The starting design was a nanobody set against a cytidine deaminase from Halobacteriales.

Target sequence: MDVQPPPSDAELLTDPGQRLVEHAREATETAFDPEHFDGAHMVGAAVRTTDGDVFTGVSQPAGVGRASVCAEPSALSAARIAGADGFAASAAVRHPLPDEDREFEVVSACGVCRELLCDYDESCAVIFPTTDGPRKAPVESLLPTRHW

Starting nanobody: DVQLVESGGGLVNPGGSLRLSCAASGRTLSTYTVGWFRQAPGKEREFVVAIDVNGLTLDAVSLEGRFTISRDNAKNTVYLQINSLRPEDTAVYYCASFETGGGYLSPRPEKYDYWGQGTLVTVSS

A model of the two together, with the target as the first chain:
Amino acid sequence: MDVQPPPSDAELLTDPGQRLVEHAREATETAFDPEHFDGAHMVGAAVRTTDGDVFTGVSQPAGVGRASVCAEPSALSAARIAGADGFAASAAVRHPLPDEDREFEVVSACGVCRELLCDYDESCAVIFPTTDGPRKAPVESLLPTRHW
Amino acid sequence: DVQLVESGGGLVNPGGSLRLSCAASGRTLSTYTVGWFRQAPGKEREFVVAIDVNGLTLDAVSLEGRFTISRDNAKNTVYLQINSLRPEDTAVYYCASFETGGGYLSPRPEKYDYWGQGTLVTVSS
């Protein structure tokens, strides 16, 4: 499956974006359990607030696929409990499965996480993969034709 | 309440290394984010590095990874390893903490509720 072209306002990561990806990677490394659901996909997320605080979260894989929860909501929830008013950036990283010959990968926020982030800060930069490496764009740029 | 005491400061030559300790009493640090800050004479406090309850760290990008934080919950102590010391690293180094229910790292000094008295690091010029 070919990767879609990035939004026209996509930008290369700067040092803070690269550090945020590292935090997401560290979160997924912490939570990964190779024996849980045969090494179910573990995604870690990191959110940086406009005040510079960083919160991490991990996905909650479930035996019934629809019950699984993405990583970004838990990081966002922690930030909101701490009183965060704005969100500067979000990143998510997938842990390789035990039998994969692959590296950790930056992954896009799913549609649910895009909607969630947009509801709380539409200018939050979301980090996503491209063929030339990770890039970022405001989350609203990743929700085309949004009218709600 | 938690009480924090820094130690390990001193005079070092440029290029040297130093390990600072932050010992806690009163409460265990296991539910605390712990950070290191520094203040050079005539300057504002500067964030150096922090470690959260899960062992994840946030460091100041400008310090080029020369500062490494670690925690030993059994000893109720946090360490700051400073490598490749430079004269501009001369400062009073402060250990600080705040309690949190999860992974929460902050570079903001106003977030930290408990502070030590500081330990002086002097790097000869």
């Amino acid at each position: 499956m070919d990767v879609q072209p990035p939004p026209s306002d996509a930008e290369l990561l700067t040092d803070p974006g690269q550090r945020l990806v590292e935090h997401a990677r560290e979160a997924t490394e912490t939570a990964f359990d190779p024996e849980h659901f045969d090494g179910a996909h573990m995604v870690g997320a990191a959110v940086r607030t406009t005040d510079g605080d960083v919160f991490t979260g991990v996905s909650q894989p479930a035996g019934v696929g629809r019950a699984s929860v993405c990583a970004e909501p838990s990081a966002l929830s922690a930030a909101r409990i701490a009183g965060a008013d704005g969100f500067a950036a979000s990143a998510a990283v997938r842990h390789p499965l035990p039998d994969e010959d692959r590296e950790f990968e930056v992954v896009s926020a799913c549609g649910v996480c895009r909607e969630l982030l947009c509801d709380y800060d539409e200018s939050c930069a979301v980090i996503f993969p491209t063929t030339d490496g990770p890039r970022k764009a405001p989350v609203e740029s990743l929700l085309p034709t949004r009218h709600w | 309440d938690v009480q924090l005491v820094e130690s390990g400061g001193g005079l070092v030559n440029p290029g040297g290394s130093l390990r600072l300790s932050c010992a806690a009493s009163g409460r265990t640090l296991s539910t605390y984010t712990v950070g290191w800050f520094r203040q050079a004479p005539g300057k504002e406090r500067e964030f150096v590095v922090a470690i959260d309850v899960n062992g994840l760290t946030l460091d100041a990008v400008s310090l080029e990874g020369r500062f490494t934080i670690s925690r030993d919950n059994a000893k109720n102590t946090v360490y700051l390893q400073i490598n490749s010391l430079r004269p501009e690293d001369t400062a009073v180094y402060y250990c600080a903490s705040f309690e949190t229910g999860g992974g929460y790292l902050s570079p903001r000094p106003e977030k930290y509720d408990y502070w030590g008295q500081g330990t002086l690091v002097t790097v000869s010029s």

Residues are numbered sequentially along each chain, without an antibody numbering scheme. Every structure described here, and every gain, loss or tie, was computed rather than measured.

The nanobody sat across a helix and a strand of the target. On the helix, CDR2 residue L56 rested against target E26, the backbone of T57 hydrogen-bonded to target H23, and D59 formed a salt bridge with target R19, which framework residue V61 also touched.

CDR3 ran along the strand. Its Y104 lay against target D53, F55 and A82, while L105 paired backbone to backbone with target V54 and P107 rested on target G52. Target D53 made hydrogen bonds with binder Y104 and S106 and a salt bridge with R108, which also leaned on target D51. Each variant was built on the best design so far, called the template.

## Y104D, S106D and P107Q

Following the CDR3 substitutions Y104D, S106D and P107Q, the target was predicted to be bound far worse than by the template. The variant could not be placed reliably, leaving only the old contacts as a guide. Both aspartates replaced hydrogen-bond partners of target D53, plausibly setting negative charge against negative charge. The aromatic ring and the rigid proline disappeared too, so no one substitution could be blamed.

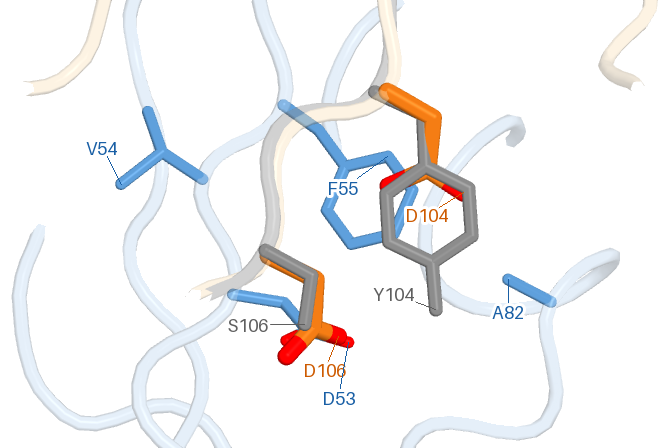
Y104D and S106D laid onto the template's pose near target D53, V54, F55 and A82, with old side chains gray, new ones orange and target residues blue. Only one of the repeated predictions is pictured each time, with dashes for its possible hydrogen bonds; the description keeps to bonds found in a majority of the models.

## R108K

The R108K variant was set aside, with weaker predicted binding. In the template, this CDR3 arginine touched target D51 and formed a salt bridge with D53; with lysine, the pose became uncertain. Since the charge was conserved, the loss suggested a role for arginine's flat guanidinium group, which can donate hydrogen bonds over a wider span than lysine's amine.

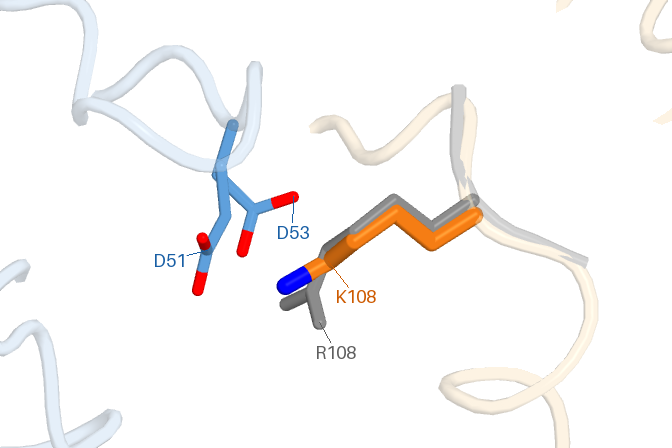
R108K beside target D51 and D53.

## D59P, Y104W and L105V

The complex with the variant carrying D59P, Y104W and L105V was predicted to be tighter than the template's. In CDR2, proline traded the salt bridge with target R19 for simple contact. In CDR3, tryptophan preserved the hydrogen bond to target D53 and offered a broader ring to D53, F55 and A82. Valine, whose branched side chain favors strand geometry, retained the backbone pairing with target V54 and added packing against it.

Nearby, binder G103 gained a backbone-to-backbone hydrogen bond with target T56, and R108 gained a salt bridge with target D51. CDR3 therefore seemed better seated along the strand, although the credit could not be divided. This variant became the template, with all three substitutions carried forward.

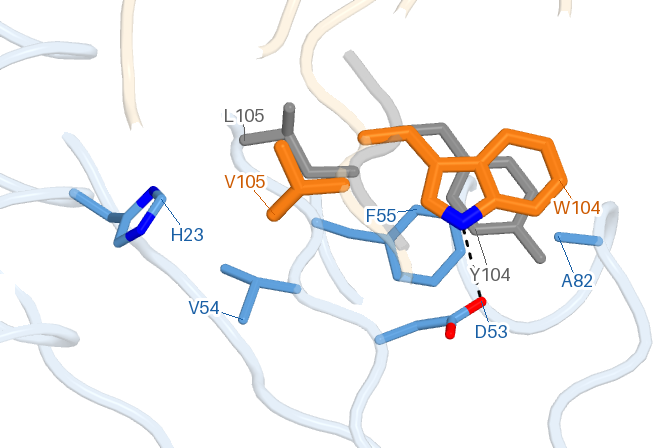
Y104W and L105V with target H23, D53, V54, F55 and A82.

## L56Y, P59D and V105L

For the variant combining L56Y, P59D and V105L, the computed result was a large loss of binding, with no dependable pose. Two substitutions restored starting residues, replacing the proline against target R19 and the valine against target V54. The third put a large ring where the CDR2 leucine now touched target H23 and E26. Crowding against the helix was a possible cause, but it could not be separated from the reversions.

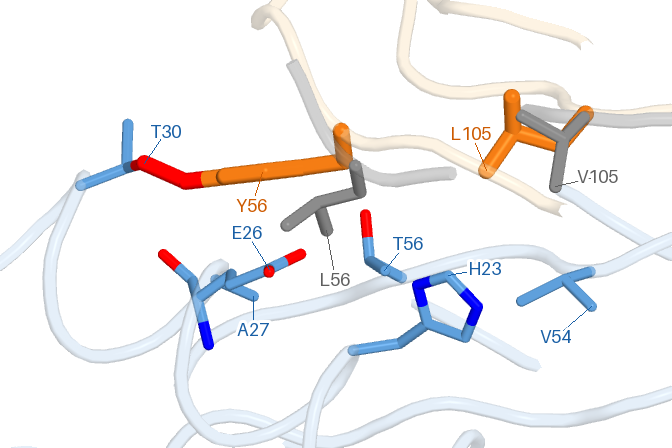
L56Y and V105L with target H23, E26, A27, T30, V54 and T56.

## L56G

After L56G, the target was expected to be bound better than by the template. The leucine's contacts with target H23 and E26 gave way to a hydrogen bond from the glycine backbone to E26. Removing the side chain probably let CDR2 approach the helix or bend more freely, offering a polar partner to an acidic residue. That reading also fitted the earlier loss in the variant containing tyrosine here. G56 was carried forward in the new template.

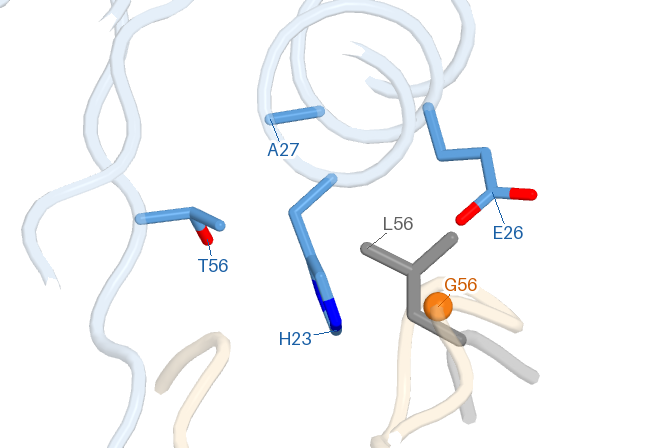
L56G beside target H23, E26, A27 and T56.

## P107F

The P107F variant was dropped, its predicted binding far weaker. Phenylalanine kept the proline's contact with target G52 and reached D51 as well, but binder R108 lost its packing against D51. The ring may have intruded on the arginine's space, and CDR3 also gave up the backbone restraint that proline provides.

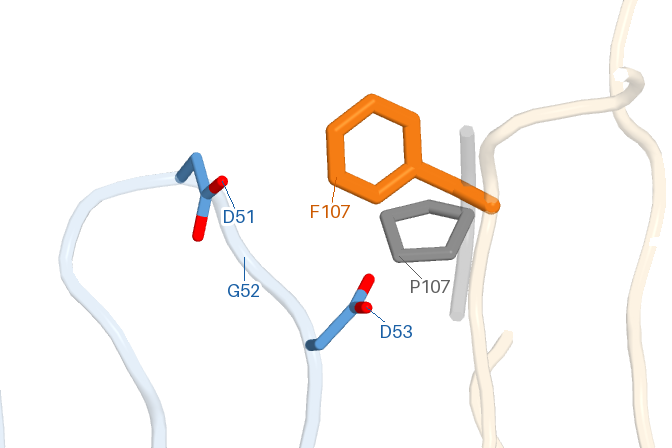
P107F beside target D51, G52 and D53.

## D52G, V105N and P107T

The complex with the D52G, V105N and P107T variant was modelled as much weaker than the template's, and its arrangement was uncertain. Binder D52, in CDR2, had only grazed target H23. The CDR3 substitutions reached more central contacts, putting a polar amide in place of the valine against target V54 and removing the proline over G52. Either might have unsettled the strand pairing, though none of the three was isolated.

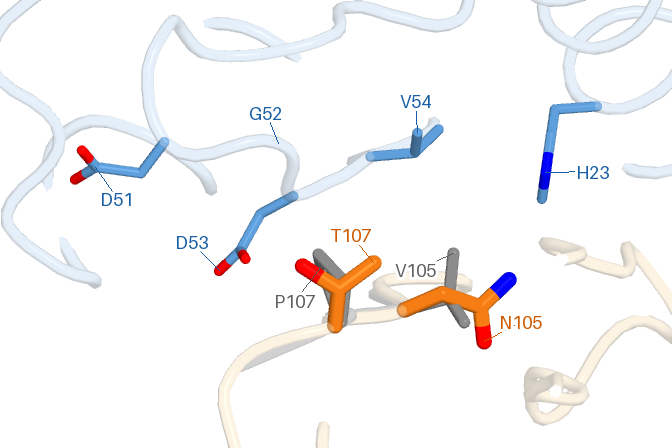
V105N and P107T laid onto the template's pose near target H23, D51, G52, D53 and V54.

## L58R, S106R and P107I

Binding of the L58R, S106R and P107I variant was computed to fall far below the template's, and no trustworthy pose emerged. Binder L58 had brushed target H23, G52 and V54, and S106 had hydrogen-bonded to target D53. Arginine might have suited that acid in charge, but it is much longer than serine. With the proline also gone, the result said little about either arginine alone.

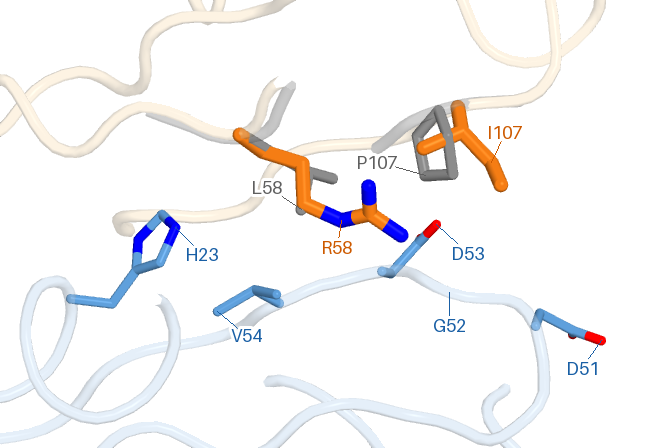
P107I and L58R laid onto the template's pose near target H23, D51, G52, D53 and V54.

## P107D

With P107D, the target was predicted to be bound far worse, and the nanobody could not be positioned with confidence. The proline had rested on target G52, between the acidic D51 and D53, where another carboxylate would probably be repelled. Uncharged replacements had also fared badly, however, so loss of the proline's shape was the more general explanation.

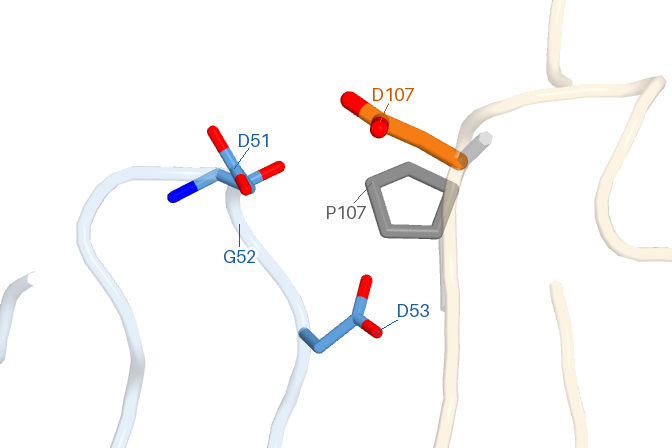
P107D beside target D51, G52 and D53.

## W104D

The W104D variant was discarded for a steep fall in predicted binding. Tryptophan had covered target D53, F55 and A82 while hydrogen-bonding to D53. No reliable pose was found with aspartate, which is too small to cover that surface and shares D53's charge. Together with the starting tyrosine, this suggested a need for an aromatic ring bearing a hydrogen-bond donor.

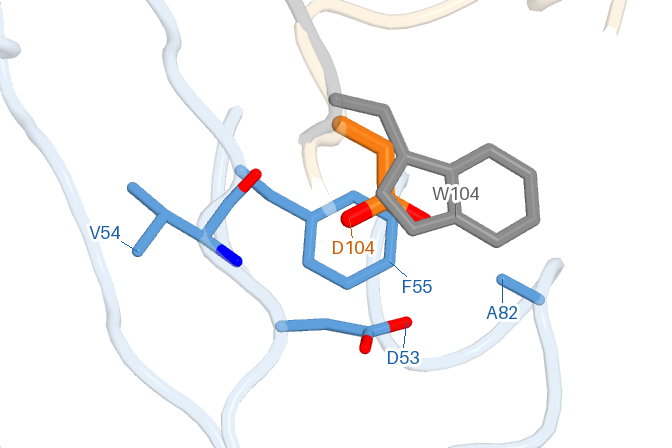
W104D with target D53, V54, F55 and A82.

## N54D

The N54D complex was predicted to be far less tight than the template's. This CDR2 asparagine had both touched and hydrogen-bonded to target T30; aspartate kept the contact but lost the bond. The two side chains are nearly identical in shape, so the likely causes were the missing amide donor and a new negative charge about one helical turn from target E26.

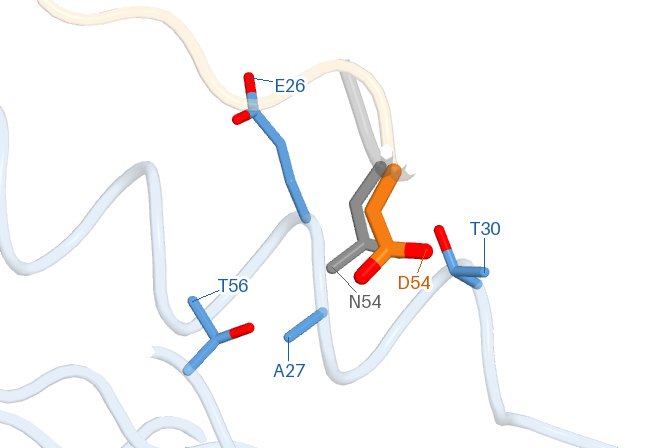
N54D with target E26, A27, T30 and T56.

## P107H

For P107H, the computed outcome was a large loss relative to the template. Histidine stayed against target G52 and added a hydrogen bond to the backbone of D51, while binder N54 gained contact with target E26. These contacts did not explain the decline. As with the other replacements here, the missing proline ring may have mattered more than anything gained.

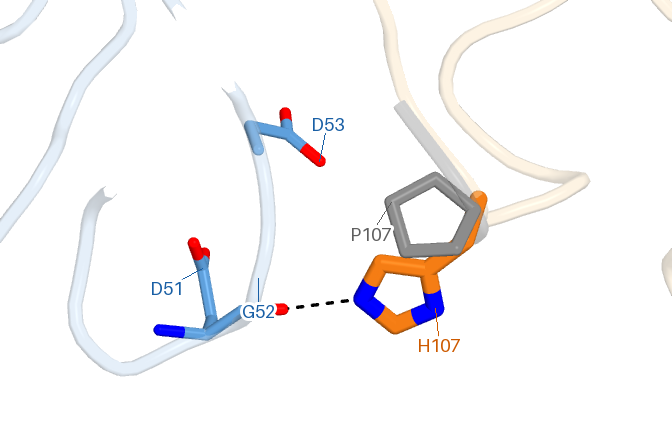
P107H beside target D51, G52 and D53.

## T57L

Following T57L, the target was expected to be bound about as well as before. This CDR2 position hydrogen-bonded to target H23 through its backbone, and leucine did so just as threonine had. That probably explained the indifference to the side chain. The template kept T57.

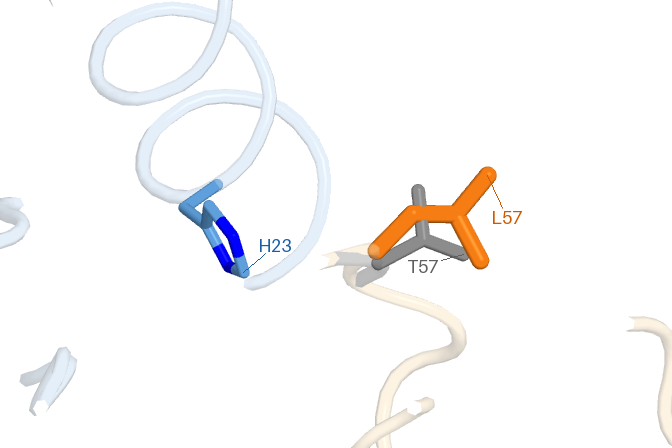
T57L beside target H23.

## V105Y

The V105Y variant was rejected, with far poorer predicted binding and no well-defined pose. Valine had both paired with the backbone of target V54 and nestled against that residue. Leucine had supported the pairing in the starting design, so some extra size was tolerable, but a long, rigid ring probably could not fit while the backbones stayed together.

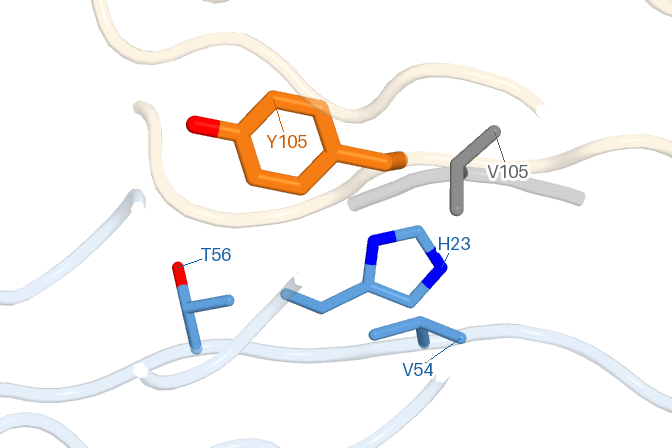
V105Y with target H23, V54 and T56.

## G55D

The complex with the G55D variant was predicted to be about as tight as the template's. Glycine and aspartate alike made only marginal contact with target E26. Unlike at neighboring binder position 54, the charge apparently stayed clear of the interface and displaced no hydrogen bond. The template kept G55.

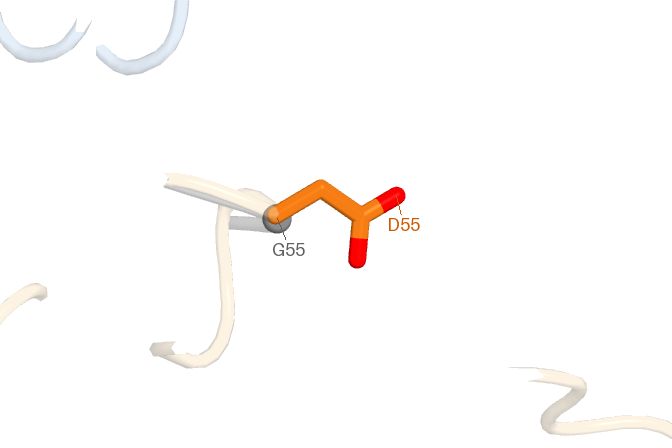
Close-up of G55D, with no target residue near enough to be drawn.

## The final design and the target's preferences

The best design overall was the template carrying L56G, D59P, Y104W and L105V. It was predicted to bind far better than the starting nanobody, with moderate confidence in the modelled interface.

Final nanobody: DVQLVESGGGLVNPGGSLRLSCAASGRTLSTYTVGWFRQAPGKEREFVVAIDVNGGTLPAVSLEGRFTISRDNAKNTVYLQINSLRPEDTAVYYCASFETGGGWVSPRPEKYDYWGQGTLVTVSS

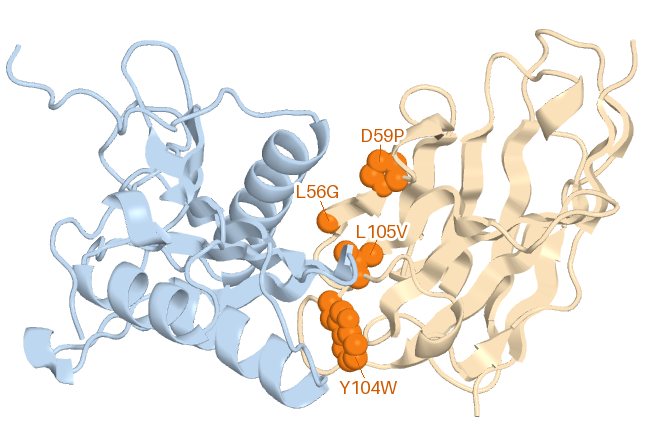
The whole final complex, with the target pale blue, the binder pale orange and side chains that differ from the start shown as orange spheres.

Along the target's strand, the predictions favored backbone pairing from binder G103 and V105 to target T56 and V54, with a compact aliphatic side chain at 105. They favored an aromatic hydrogen-bond donor at binder position 104 to cover target D53, F55 and A82, proline at 107 over target G52, and arginine at 108 to bridge target D51 and D53. Binder S106 also bonded to D53, but was never varied alone.

Along the helix, they favored asparagine at binder position 54 for target T30, and glycine at 56, with its backbone bonded to target E26. Positions 55 and 57 each tolerated the replacement tried. Proline at 59 sat against target R19, though its own contribution was unresolved. Framework residue E64, never varied, formed a salt bridge with R19 but lay near the like charge of target D15.

The predictions argued against acidic side chains at binder positions 54 and 104, a bulky ring at 105, lysine at 108, and every replacement tried for P107, even those that added contacts.